Q: The target is demethylmenaquinone methyltransferase/2-methoxy-6-polyprenyl-1,4-benzoquinol methylase from Thermodesulfobacteriota, and the binder is an antibody Fv.

Target: MYTDKAAFFDVQADARWAAAEYGPHEEPRLARLFDETGDLAGCGVLEPGCGTGRLTRLLAQRVGHEGFVLGMDVSPIMVERAHERLAGCANAEVRLGAIEDIPLTPQSFDLVLCHQVFPHIEDKATALARMAEALRPGQRLIINHFINSATINDHHRKAGTAVKHDTMPTPDVMRTLLDAAGFRIETVVDDELGYMLSARLTR

Starting design: VH: QVQLQQWGAGLLKPSETLSLTCAVYGGSFSYYVWSWIRQPPGKGLEWIGEIKHDGSTNYNPSLKSRVTMSVDTSKNQFSLKVSSVTAADTAVYFCARLGGANAEKRVWGKGTTVTVSS VL: QSVLTQPPSASGTPGQRVSISCSGSSSISDKFLVWWYQQLPGTAPKLLIFFLHFRPSGVPDRFSGSKSGTSASLAISGLRSEDEADYYCAAQDKSLDAWVFGTGTKVTVL

Computed backbone of the complex, before any changes:
Amino acid sequence: MYTDKAAFFDVQADARWAAAEYGPHEEPRLARLFDETGDLAGCGVLEPGCGTGRLTRLLAQRVGHEGFVLGMDVSPIMVERAHERLAGCANAEVRLGAIEDIPLTPQSFDLVLCHQVFPHIEDKATALARMAEALRPGQRLIINHFINSATINDHHRKAGTAVKHDTMPTPDVMRTLLDAAGFRIETVVDDELGYMLSARLTR
Amino acid sequence: QVQLQQWGAGLLKPSETLSLTCAVYGGSFSYYVWSWIRQPPGKGLEWIGEIKHDGSTNYNPSLKSRVTMSVDTSKNQFSLKVSSVTAADTAVYFCARLGGANAEKRVWGKGTTVTVSS
Amino acid sequence: QSVLTQPPSASGTPGQRVSISCSGSSSISDKFLVWWYQQLPGTAPKLLIFFLHFRPSGVPDRFSGSKSGTSASLAISGLRSEDEADYYCAAQDKSLDAWVFGTGTKVTVL
């Protein structure tokens, strides 16, 4: 699973879009994201598809010394870059693997944050079920992108064959997927600052 | 796989300087923080300090007046010196990677027994 | 001066559950993040648990971590003779950015 995508993303790990530190363009998008997360102090955060660890490092700072971040990515080179970025950080871990099959401890997280990853997940139903199992009761899933769904789909259609068909689900499909996994959607935004969906585990 | 190989003199007289070296194989040396830990016979673990590839250090305050660490990035090696040793410095000394974002590469060397004669 | 206090020993028979506590001093946050290490006789320590309760690949699920209030705990369920070892908790002292190891617990399998 993910062999071609891992190879595609390995080649991209040093590209500006994957590795460059966030700047003024990203600042309002990050502000909106962190308004939605609220106070993360002392929280455990799961970040599937963490790439080179740019957001992972910001999350590690926000959860503080009593919280933690567990990230993962299918690309060995993305994971290597994330380890380098996070090497001085004691409260972040990044594993090689896919959310569908990596070992996770049940009810260990206060937030699952899928940033720039959800269209690339091959088995979204299994991934969402795994995220629900990993969350403590009543906690949240956030699916976030710095670009809107139409732009996501257009970029992937124009990219290499590994990601060409990785589209954001339609609103009806997304609702069906989240309902089946036990999530109630609380917020959906899909505008010039990007896509953001926040959902709460009903159990 | 990351592996640590350590060496140095194992028998010292009081007032001498302990000197140990650790080499890093099978992984990146740069970016990570490298530690020395000691364990006196029959006792617990004591963190001595850490060093980065750029030479910056952070030492245990109780030992810092006698401790110096260094790196040789061309050989992927880091070293420990403890000056003015006494019998209290008799211990097994370990090099390790204690931190970083990869739990499976938090590895320890096999240890070097250092005995300070009385 | 940061101290992580553990009981000096614990014991059980094969198949039993053994728990080891780890308590921080006033120099360490009362809400501290903990690591657990196993040290088999004559060997270097090996990481068992990180971030309170997560296991590295290859560590059996009979090892589990938890926290209650200001105390962390390691539990070994289904105790086996190969679990006879010394166990250390560890944490970072945030004010010194330094690692602190617990006093250690010798587990004996009877």

How does this design sit on the target?

A: All structures here come from a model, and the effects on binding are predicted from them, not measured. Numbering runs sequentially along each chain rather than by an antibody scheme.

CDR-H3 lies between a target helix and strand. Heavy A101 touches target H83, L86 and E93 and pairs backbones with target V94, while heavy R106 forms a salt bridge with target E93. Light L33, F51 and F54 gather around target F68 on a neighbouring strand.

Q: What happens with heavy Y31→H and light K31→S?

A: The pair ranks worse than the start and is dropped. Heavy H31 in CDR-H1 still meets target E84, and light S31 in CDR-L1 still meets target E66. Light L33 even gains packing on target E66 and G67, so the contacts don't explain the decline.

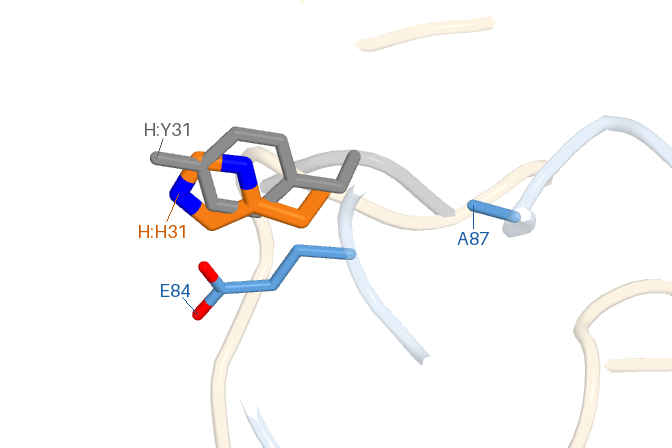
Heavy Y31→H near target E84 and A87, with the old side chain gray, the new one orange and target residues blue. In every panel, a dashed line is a polar contact in that particular model; the text counts only contacts that most of the models share.

Q: And heavy R106→D with light D30→S?

A: The modelled interface deteriorates sharply, and the antibody has no reliable placement. An aspartate at heavy 106 may repel target E93, the arginine's former partner. Light D30 had no steady target contact, but its share cannot be separated.

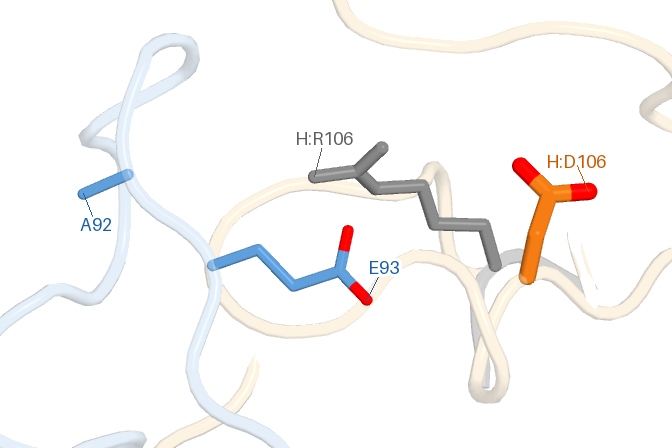
Heavy R106→D beside target A92 and E93.

Q: What about light L33→I with light F51→K?

A: These mutations are expected to hurt badly. Light L33 in CDR-L1 touched target F68 and N91, and light F51 in CDR-L2 covered those plus target A92 and E93. The new pose is uncertain. Burying a lysine's charge against a phenyl ring could be costly, though either mutation may contribute.

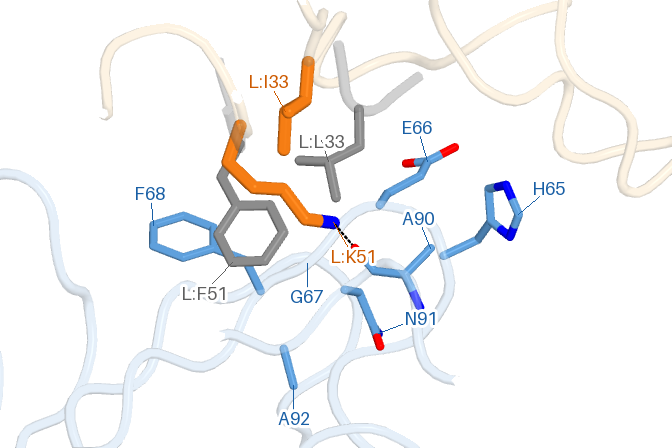
Light F51→K and L33→I around target F68, N91 and A92.

Q: Suppose light L33→I comes with light F50→H instead?

A: That ranks far worse too, leaving the start as the best design so far. Light F50, a framework residue, rested against target E93, and the variant yields no trustworthy pose. The isoleucine is common to both steps, which makes it a suspect without isolating it.

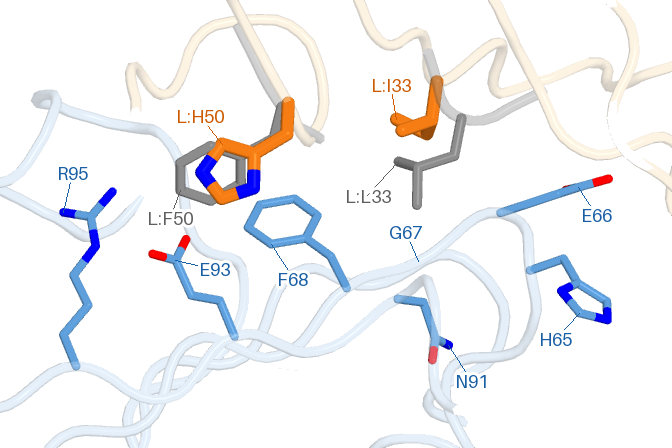
Light L33→I and F50→H with target F68, N91 and E93.

Q: How do light L52→N and Q92→R fare?

A: The modelled interface improves, and both are carried forward. Light 52 in CDR-L2 has no steady target contact before or after. Light 92 in CDR-L3 goes from grazing target A90 to grazing target H65. Elsewhere, heavy G100 gains a backbone hydrogen bond with target C89, so the benefit may be indirect.

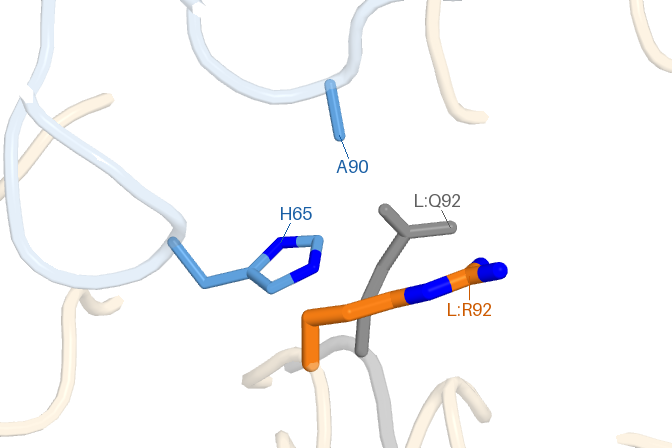
Light Q92→R near target H65 and A90.

Q: What does light F54→V do?

A: It ranks far worse than the best design so far. The CDR-L2 phenylalanine packed against target F68 and F109, whereas valine only brushes target F68, R95 and T105. The bond from heavy G100 to target C89 also disappears. Valine is probably too short to cover this aromatic patch.

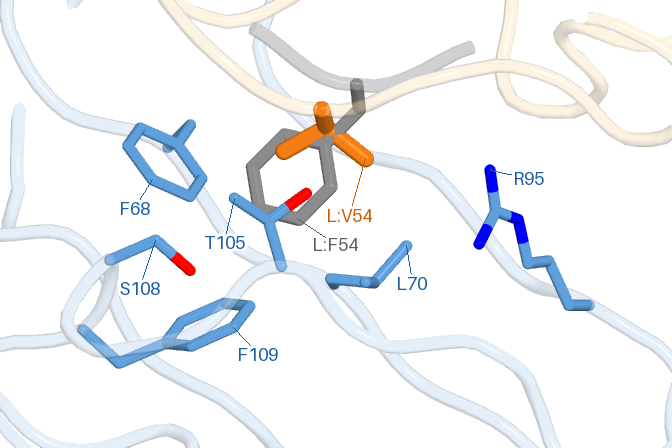
Light F54→V among target F68, R95, T105 and F109.

Q: And light F51→M?

A: This is expected to hurt greatly. Methionine keeps the contacts with target F68, N91 and A92 but loses target E93, and light S29 stops packing against target E66. A flexible hydrophobic chain seems a poor substitute for the flat ring.

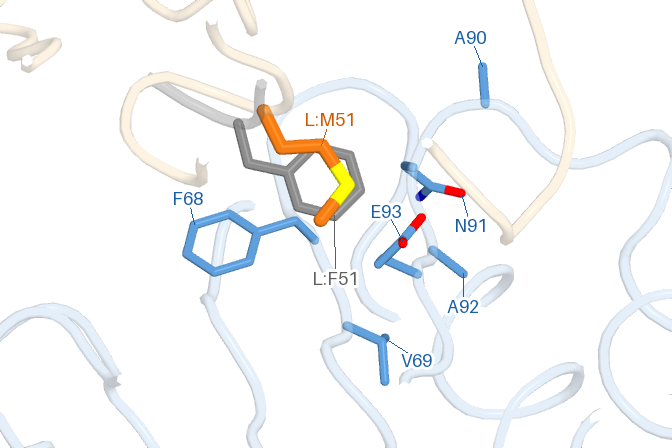
Light F51→M facing target F68, N91, A92 and E93.

Q: What comes of light L33→Y?

A: The modelled interface deteriorates severely. Leucine sat against target F68, and with tyrosine the complex cannot be placed with confidence. The larger, more rigid side chain may not fit there.

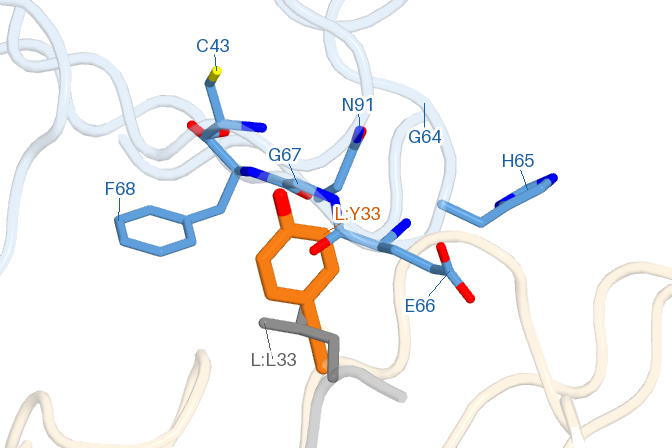
Light L33→Y, laid onto the earlier design's pose, near target E66, F68 and N91.

Q: How about light F51→W?

A: It ranks far worse. Tryptophan retains the phenylalanine's contacts, adds target V69 and hydrogen-bonds to the backbone of target A90, while light S29 loses its packing on target E66. These contacts hardly explain so large a drop, though the bigger ring may strain the fit nearby.

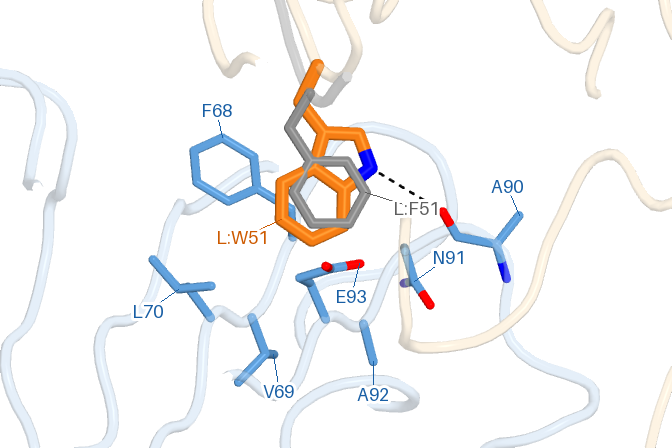
Light F51→W with target F68, V69, A90 and E93.

Q: What if heavy Y32→H is combined with light L33→W?

A: Together they are expected to hurt a great deal. Heavy Y32 in CDR-H1 lay against target A87 and light L33 against target F68, but no dependable pose remains. Crowding at light 33 would match the tyrosine result, although the heavy mutation may matter too.

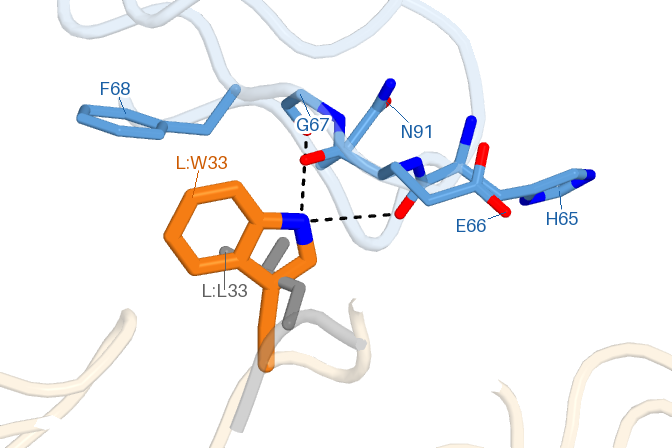
Light L33→W beside target E66, F68 and N91.

Q: And heavy N102→H?

A: This step ranks worse and is not kept. Either side chain at this CDR-H3 position packs against target H83, but neighbouring heavy A101 loses its contact with target E93. The histidine ring may nudge the loop.

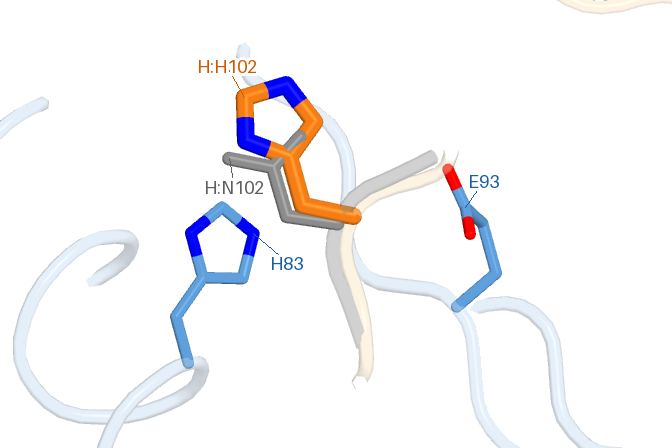
Heavy N102→H near target H83 and E93.

Q: What is the effect of heavy R106→Y?

A: It is expected to help, and joins the best design so far. The salt bridge to target E93 goes, and tyrosine only skims target A90. Heavy G100 switches its backbone bond from target C89 to A87, the heavy N102 backbone bonds to target E93, and light L33 gains target N91. Packing is lost between heavy A101 and target E93, and between light S29 and target E66. The salt bridge appears dispensable, perhaps because CDR-H3 can resettle on its backbone bonds.

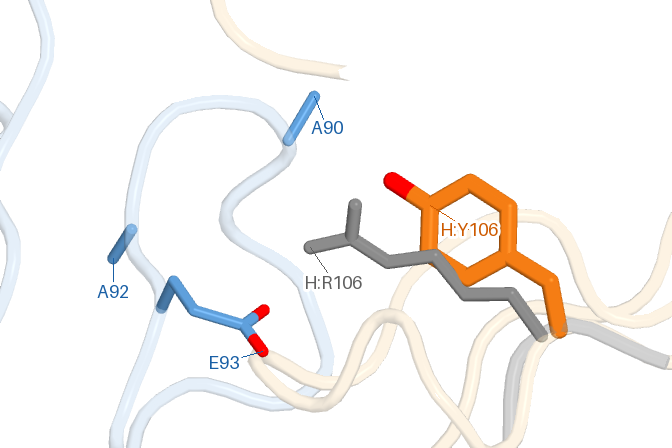
Heavy R106→Y alongside target A90, A92 and E93.

Q: What about heavy G99→R with heavy E104→D?

A: The modelled interface improves, so both CDR-H3 mutations stay. Glycine scarcely reached target A87, whereas arginine lies against target G88 and hydrogen-bonds to its backbone. Heavy G100 regains target C89, and heavy A101 gains packing on target A92 and E93 while losing it on target H83. Light L33 lets go of target N91.

A long hydrogen-bond donor plausibly suits the exposed backbone of this target loop. Heavy 104 makes no steady target contact in either form, but it could shape CDR-H3, so the credit belongs to the pair.

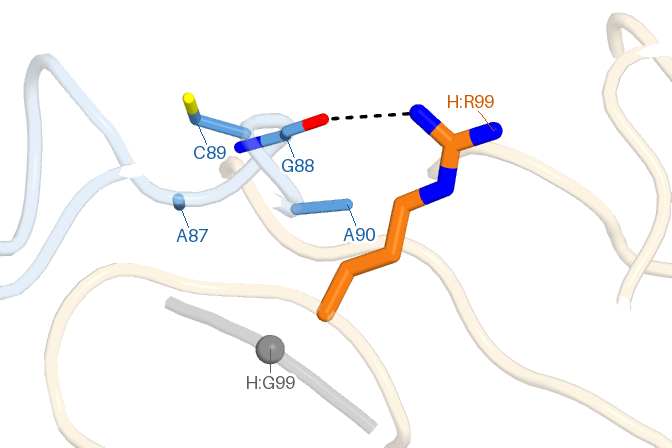
Heavy G99→R by target A87, G88, C89 and A90.

Q: How does light L33→F do?

A: It ranks far worse. Leucine was touching target E66 and F68, and phenylalanine leaves the pose unresolved. Since this ring lacks tyrosine's hydroxyl, bulk or shape is the likelier problem for both.

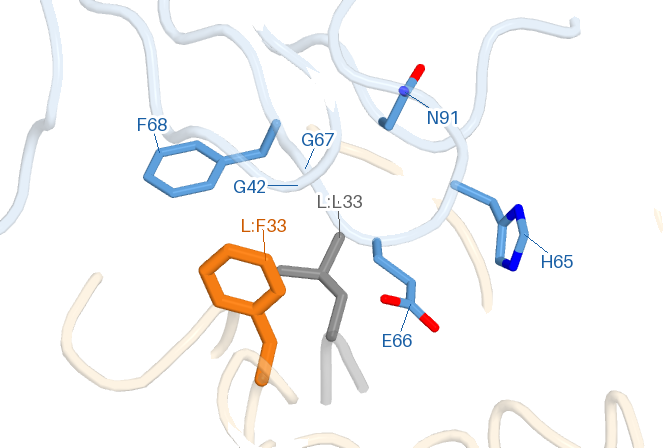
Light L33→F near target E66, G67 and F68.

Q: And light L33→Y with light R55→F?

A: The modelled interface deteriorates steeply, and neither is kept. Light L33 met target E66 and F68, and the backbone of light R55 in CDR-L2 bonded to target R95. The variant has no credible placement. The tyrosine was already damaging alone, so this says little about light 55.

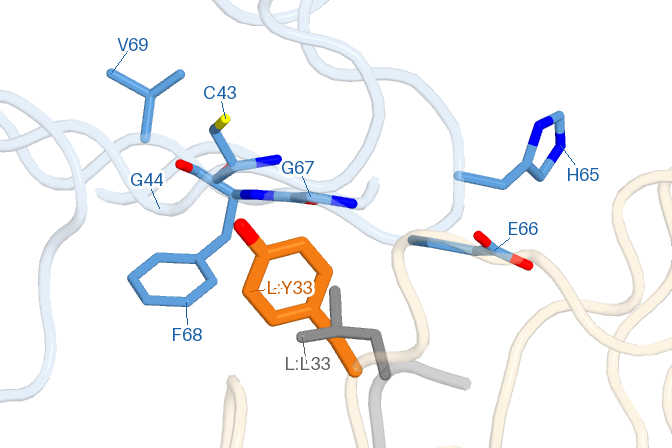
Light L33→Y, superimposed on the earlier design's pose, with target H65, E66 and F68.

Q: Which design comes out best overall?

A: The one carrying light L52→N and Q92→R with heavy G99→R, E104→D and R106→Y. It ranks far better than the start, and its interface is predicted with confidence.

Final design: VH: QVQLQQWGAGLLKPSETLSLTCAVYGGSFSYYVWSWIRQPPGKGLEWIGEIKHDGSTNYNPSLKSRVTMSVDTSKNQFSLKVSSVTAADTAVYFCARLRGANADKYVWGKGTTVTVSS VL: QSVLTQPPSASGTPGQRVSISCSGSSSISDKFLVWWYQQLPGTAPKLLIFFNHFRPSGVPDRFSGSKSGTSASLAISGLRSEDEADYYCAARDKSLDAWVFGTGTKVTVL

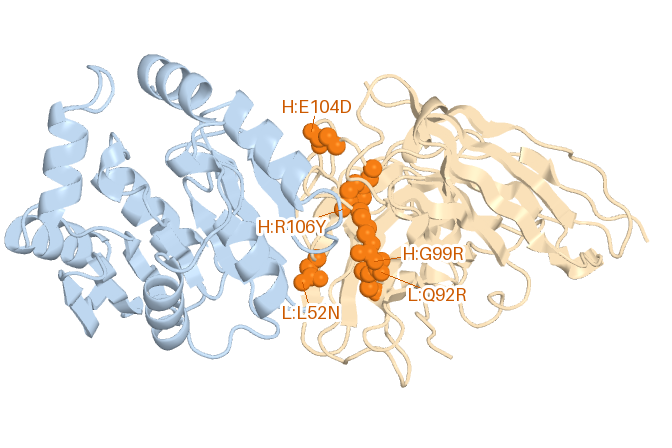
The whole final complex, with the target pale blue, the binder pale orange and side chains that differ from the start as orange spheres.

Q: So what does this target want from a binder?

A: The predictions favor a closely fitted hydrophobic cover for target F68, with leucine at light 33 and phenylalanine at light 51 and 54. They also favor backbone hydrogen bonds from heavy G100 through A103 to target H83, A87, C89, E93 and V94. Around that stretch, tyrosine is preferred to arginine at heavy 106, and asparagine to histidine at heavy 102. Heavy R99, reaching target G88, is favored together with heavy D104, as is light N52 together with light R92.

They disfavor aromatic rings at light 33, methionine or tryptophan at light 51, and valine at light 54. Lysine at light 51 and aspartate at heavy 106 also look risky, though each appears only alongside another mutation.